Engineer: The target is a lactococcin 972-like bacteriocin from Plantibacter: MENEMRWKRGVAIVALSTTLAVAGAGSAHAVTVNPPEGGTWSYGTDSPSRGTWSDYLHHGSRHHSLAGNASYERKSPVVNLGYWSEVSVETSLWGNYAKYNLD

The starting design is a 77-residue minibinder: MTYEEVWEELEREGRLEMVEAPNGNLVLLLRPKDGKEGIALAFDPDDPQMERVFEEAEEKDIDPDEFIEMMRKAFKV

This is the structural model for those sequences.
Amino acid sequence: MENEMRWKRGVAIVALSTTLAVAGAGSAHAVTVNPPEGGTWSYGTDSPSRGTWSDYLHHGSRHHSLAGNASYERKSPVVNLGYWSEVSVETSLWGNYAKYNLD
Amino acid sequence: MTYEEVWEELEREGRLEMVEAPNGNLVLLLRPKDGKEGIALAFDPDDPQMERVFEEAEEKDIDPDEFIEMMRKAFKV
Repeated sequence: MENEMRWKRGVAIVALSTTLAVAGAGSAHAVTVNPPEGGTWSYGTDSPSRGTWSDYLHHGSRHHSLAGNASYERKSPVVNLGYWSEVSVETSLWGNYAKYNLD
Repeated sequence: MTYEEVWEELEREGRLEMVEAPNGNLVLLLRPKDGKEGIALAFDPDDPQMERVFEEAEEKDIDPDEFIEMMRKAFKV
């Protein structure tokens, strides 16, 4: 039946398209990227030591970061240029996420 | 636009990416239109509720920005 393939076809298409993204899967639970808005964003959603966390550094704008789980969200303080914003919450069974924002 | 077209366009623009976490969950990376924020959502690919969210997106003719906002609303982020 093709019905059970609709959701998984979307995921399968993404998996084929993101073959290069798998190359980093062997590292720790942290991901670090350089967003187009600038800065350095480091986050994780299942860290044994930090849980769900989000750290953001930007040299051109005030900024903050957020981490959330199924129950609640925490927002870092807004920090000045050149400082890391940092925040973490416990990882829950579902609903974990991380965000960054410019201010 | 079809679901596949929207997904491909967002990936091309660097506004959407799906990666696998070591624990088997998927992480959906989203960047809304305003250019001021980024979001990483972790979810269980076997959760039937997640399957329904993507099925709803697949059934609609929407544009890339509408897709992002629909995902944000569904995940409450």

Where do they meet?

Analyst: The binder's third strand pairs with the target's backbone at N96, A98 and Y100, beside the target's W41 and Y43. The binder's second helix rests against the target's helical W7. All structures and outcomes here are computer predictions, and none is measured. Each round edits the template, meaning the best design so far.

Engineer: The first round changes Y to I at position 3 and A to Q at position 40. Is that better, worse or the same?

Analyst: Far worse, by prediction, with no reliable pose. Binder Y3, in the first helix, has no stable contact to lose. Binder A40, in the third strand, nestles against target W41 and Y43 and makes a backbone hydrogen bond to A98. Glutamine may be too long and polar there, though neither edit is tested alone.

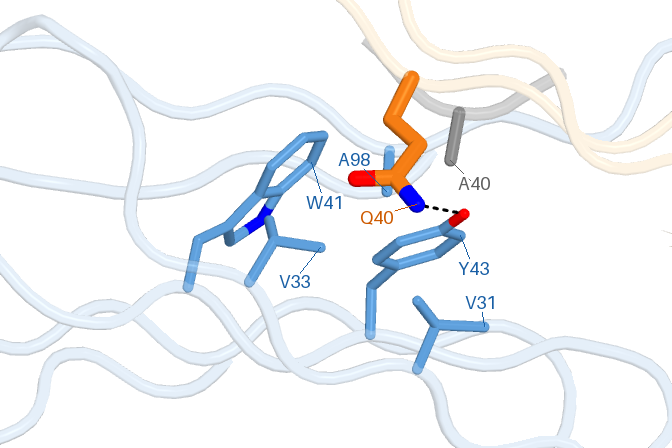
A to Q at position 40 near target W41, Y43 and A98, with the old side chain gray, the new one orange and target residues blue. Here and below, any dashes link polar atoms that lie close in one sampled model; the text counts only contacts that most of the models share.

Engineer: Does E to W at position 17, with L to I at position 29, outperform the template?

Analyst: No, it is predicted to underperform badly. In the binder's first strand, W17 reaches target V33 and P36, where glutamate had no lasting contact. In the second, I29 only grazes the target Y43 that leucine packed against. The binder shifts, gaining some contacts but losing hydrogen bonds to target D46 and N96, which may outweigh the gains.

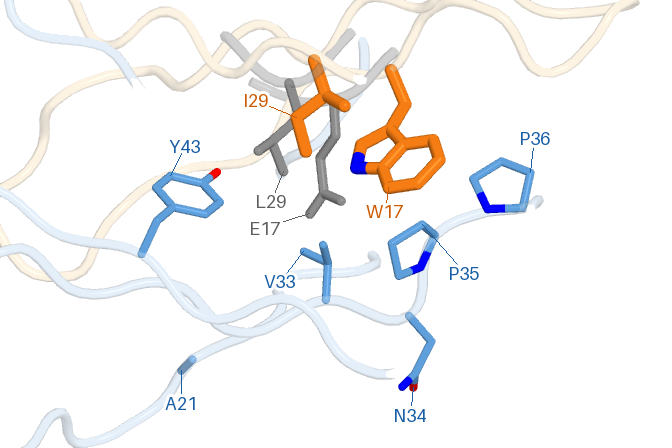
E to W at position 17 and L to I at position 29, near target V33, P36 and Y43.

Engineer: Tell me whether Q to R at position 49 leaves binding better or worse.

Analyst: Better, as predicted, so this becomes the template. Glutamine in the binder's second helix had no stable partner, while arginine lies against target W94. Its long chain and flat, charged tip plausibly suit an aromatic ring. Binder M50 also gains packing on target W7, and binder E37 forms a salt bridge with target K99.

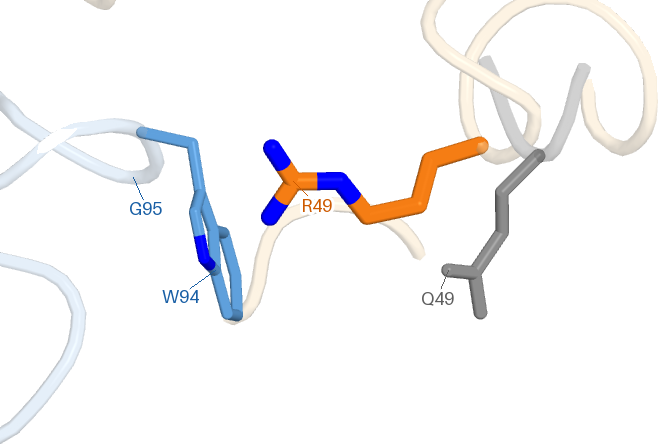
Q to R at position 49 near target W94 and G95, with the old binder laid onto the new pose.

Engineer: Does W to V at binder position 7 raise, lower or preserve binding?

Analyst: It roughly preserves predicted binding, and the template stays. This first-helix tryptophan only brushes target V11, whereas valine packs against V14. Contacts with target I13 and H29 appear and the K99 salt bridge goes, so the changes may cancel.

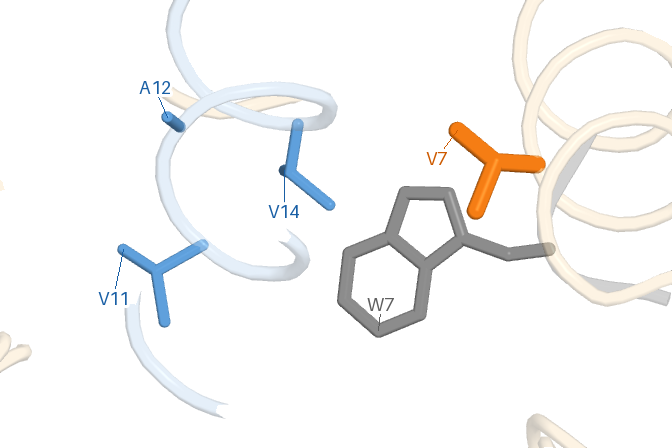
W to V at position 7, near target V11, A12 and V14.

Engineer: What happens to affinity with L to P at position 41?

Analyst: Predicted affinity falls sharply, and no dependable pose emerges. Binder L41 hardly contacts target N96 and Y97, but it sits in the pairing strand. Proline lacks a backbone NH and restricts the chain's angles, so it probably distorts that strand.

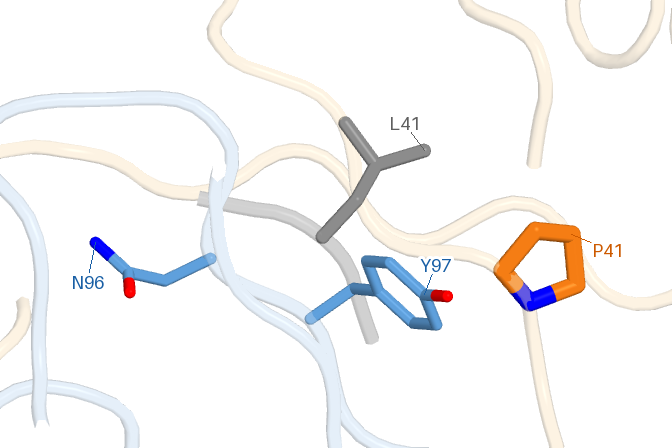
L to P at position 41 near target N96 and Y97, with the variant laid onto the earlier pose.

Engineer: Evaluate G to F at position 38: better binder, worse or equivalent?

Analyst: A far worse binder in the prediction, again without a trustworthy pose. Binder G38, in the same strand, hydrogen-bonds to the backbone of target Y100. Glycine allows a close approach, and a phenyl ring likely has no room.

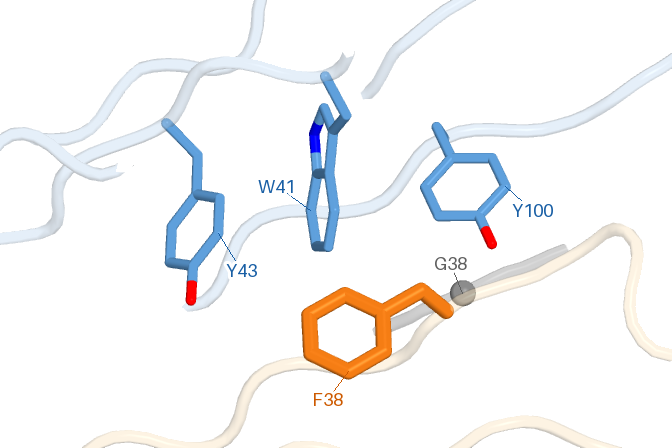
G to F at position 38 near target W41, Y43 and Y100, with the variant laid onto the earlier pose.

Engineer: Is D to A at position 46, with E to D at position 55, better, worse or the same?

Analyst: About the same, as modelled, so neither is kept. The binder's loop residue D46 only skims target K8, and alanine makes no lasting contact. Position 55, in the second helix, has no stable partner either way. The K99 salt bridge disappears at no apparent cost.

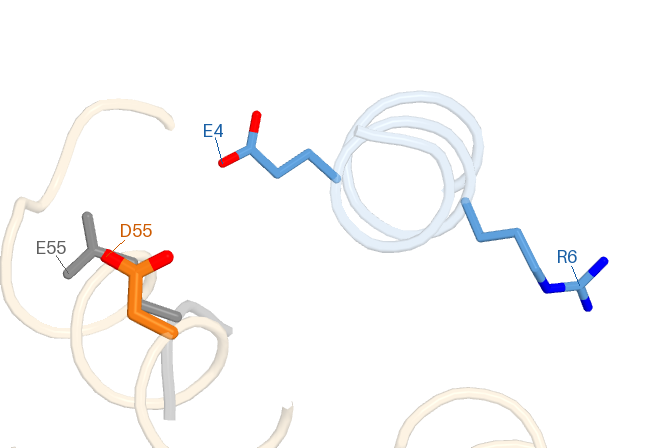
E to D at position 55, near target E4 and R6.

Engineer: Does E to Q at position 11, with E to P at position 20, outperform the template?

Analyst: Yes, it is predicted to, and both carry forward. In the binder's first helix, Q11 brushes target V14, where glutamate had no steady contact. In the first strand, E20 grazed target A15 and T19, while proline packs against T19. The K99 salt bridge is lost. Removing two charges near uncharged target residues may help, but the edits can't be separated.

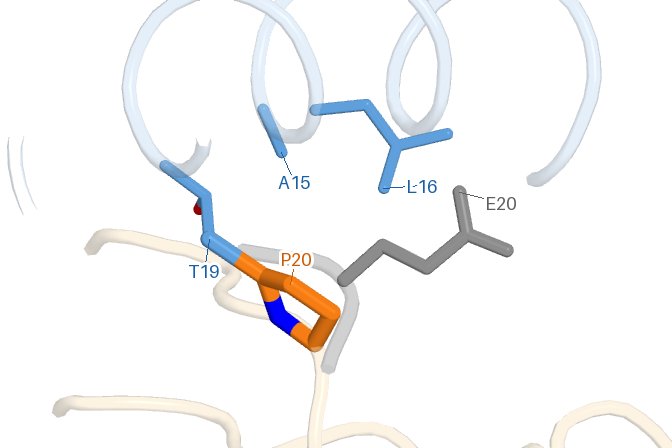
E to P at position 20, near target A15, L16 and T19.

Engineer: Does F to Y at position 54, with R to Y at position 72, leave binding better or worse?

Analyst: Worse, by prediction. Either ring at binder position 54 packs on target W7. In the third helix, Y72 replaces a positive charge near target K99 with packing on Y97 and K99. That sounds favorable, but the pose moves and binder V77 loses its hold on those same residues, a possible reason for the decline.

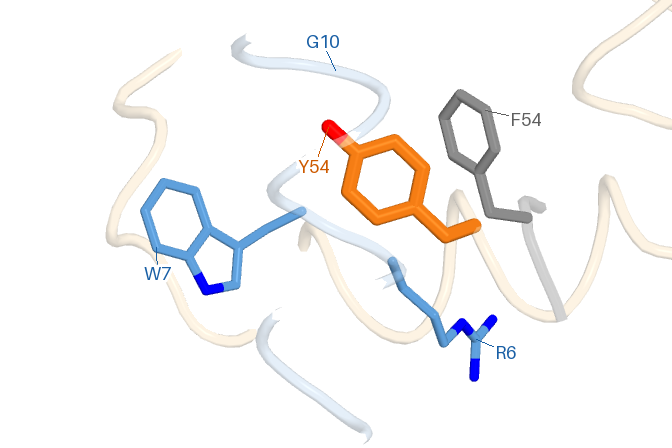
F to Y at position 54, near target R6, W7 and G10.

Engineer: Does K to E at position 36, with D to Q at position 46, raise, lower or preserve binding?

Analyst: It greatly lowers predicted binding. The binder's loop residue K36 has a backbone hydrogen bond to target L102, while glutamate merely brushes target E37 and N101, perhaps repelled by the acid. Binder D46 forms a salt bridge with target K8 in this template, and glutamine loses it. Alanine at 46 was tolerated earlier, which hints at position 36 without isolating it.

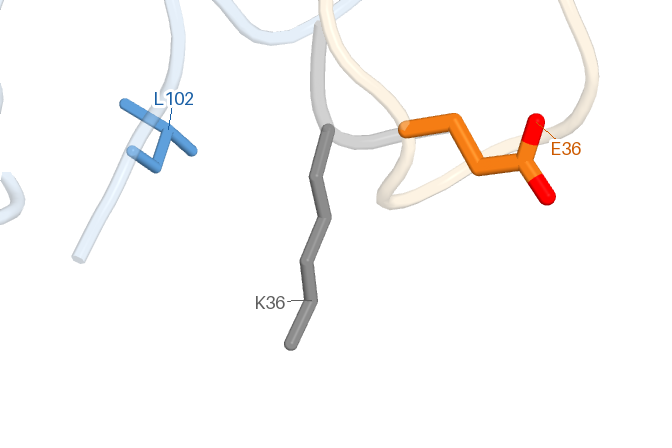
K to E at position 36, near target L102.

Engineer: What happens to affinity with M to Y at position 18 and E to D at position 37?

Analyst: Computed affinity falls steeply. Binder position 18, in the first strand, moves its packing from target A15 to V14. Position 37, in the third strand, touches target N101 with either acid. Binder P20 leaves target T19, but these modest changes don't explain so large a drop.

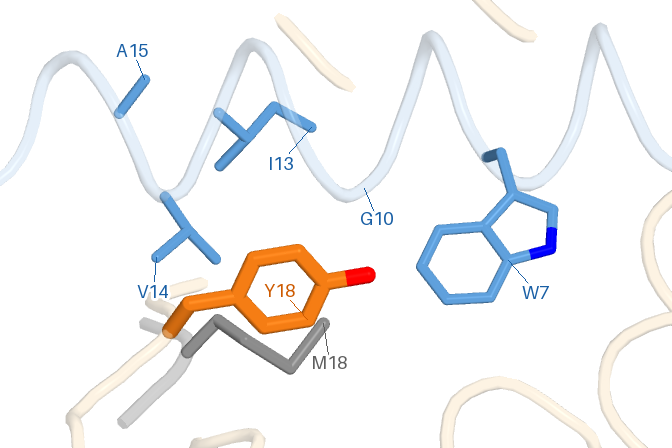
M to Y at position 18, near target W7, V14 and A15.

Engineer: Evaluate E to R at position 37 with E to D at position 51.

Analyst: A better binder, by prediction, and the new template. Binder R37 keeps the packing on target N101. In the second helix, E51 pressed against target E4, acid against acid, while the shorter aspartate hydrogen-bonds to target W7. Binder E58 gains packing on target R6, though P20 leaves target T19. Eased repulsion may contribute, but neither edit can take sole credit.

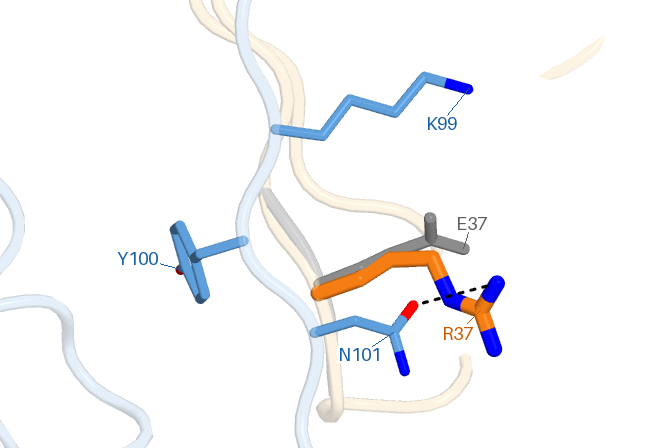
E to R at position 37, near target K99, Y100 and N101.

Engineer: Is D to Y at position 51 better, worse or the same?

Analyst: Far worse, as computed. Tyrosine packs on target N3 and E4 but gives up the hydrogen bond to target W7, and binder A42 loses its packing on target T45. The site seems to prefer a compact hydrogen-bond acceptor to a bulky ring.

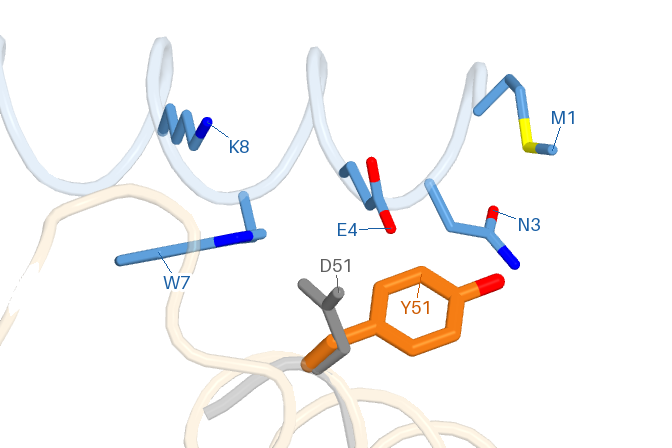
D to Y at position 51, near target N3, E4 and W7.

Engineer: Does E to A at position 4, with F to P at position 54, outperform the template?

Analyst: No, it is predicted to fall far short, with no credible pose. Binder E4, in the first helix, only skims target R6, whereas F54 packs on target W7. Proline removes that ring and probably disrupts the second helix, making it the likelier cause.

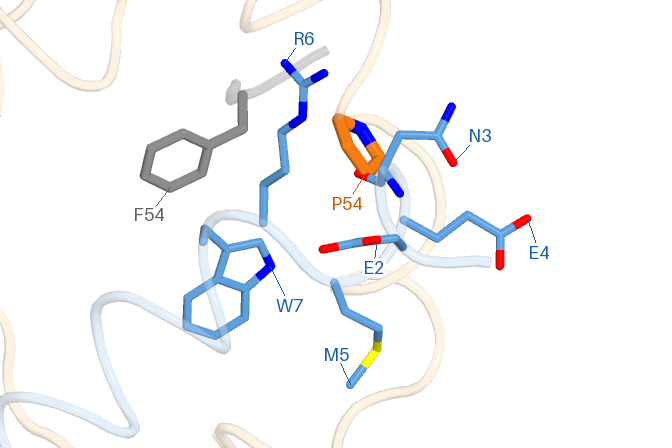
F to P at position 54 near target R6 and W7, with the variant laid onto the earlier pose.

Engineer: Tell me whether F to Y at position 43 leaves binding better or worse.

Analyst: Worse, in the model. Binder F43, in the third strand, packs on target W7, while tyrosine only grazes target V11. Contacts with target E37, T45 and R6 also go. The added hydroxyl may fit poorly in this nonpolar spot.

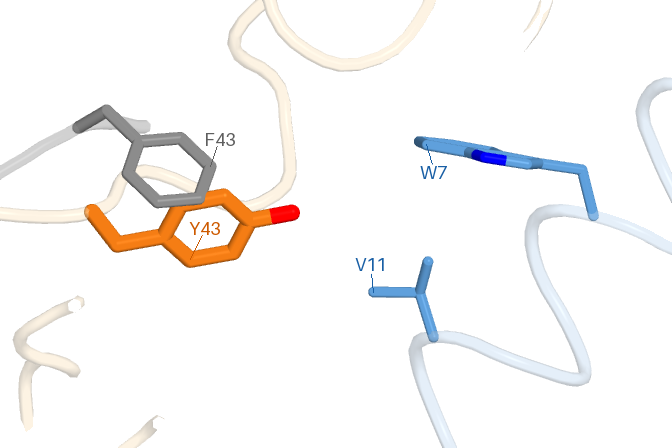
F to Y at position 43, near target W7 and V11.

Engineer: Does V to D at position 77 raise, lower or preserve binding?

Analyst: It lowers predicted binding substantially. The binder's terminal valine packs on target Y97, and its backbone hydrogen-bonds to target K99. Aspartate keeps neither contact, the pose shifts, and binder E58 loses its salt bridge to target R6. Despite the nearby lysine, nonpolar packing appears to serve better than extra charge.

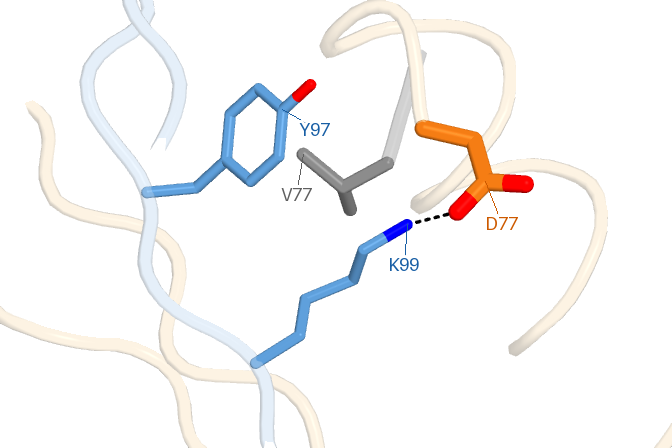
V to D at position 77, near target Y97 and K99.

Engineer: Which design is best overall?

Analyst: The template from round twelve, which carries Q11, P20, R37, R49 and D51. It has a confidently modelled interface and is predicted to bind far better than the start: MTYEEVWEELQREGRLEMVPAPNGNLVLLLRPKDGKRGIALAFDPDDPRMDRVFEEAEEKDIDPDEFIEMMRKAFKV

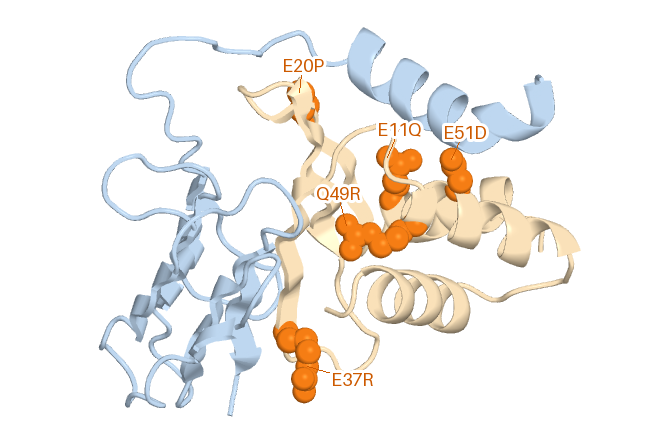
The whole final complex, with the target pale blue, the binder pale orange and side chains that differ from the start as orange spheres.

Engineer: What does this target want from a binder?

Analyst: The predictions favor an undistorted strand, with backbone bonds from binder positions 36, 38, 40 and 42 to target L102, Y100, A98 and N96. They favor glycine at 38 and probably alanine at 40, with leucine at 29 covering target W41 and Y43.

Around target W7, they favor nonpolar F43, M50 and F54 on the binder, plus a short acceptor at 51. Arginine at 49 suits target W94, and valine at 77 suits target Y97. Binder R31, D46 and E58 offer opposite charges to target E37, K8 and R6, though none is tested alone. Q11, P20 and R37 likewise have support only from paired edits.

The predictions disfavor bulk at 38 or 51, proline at 41, a hydroxyl at 43 and an acid at 77. Less certainly, they warn against proline at 54, an acid at 36, and new aromatic contacts that come at the expense of the existing pose.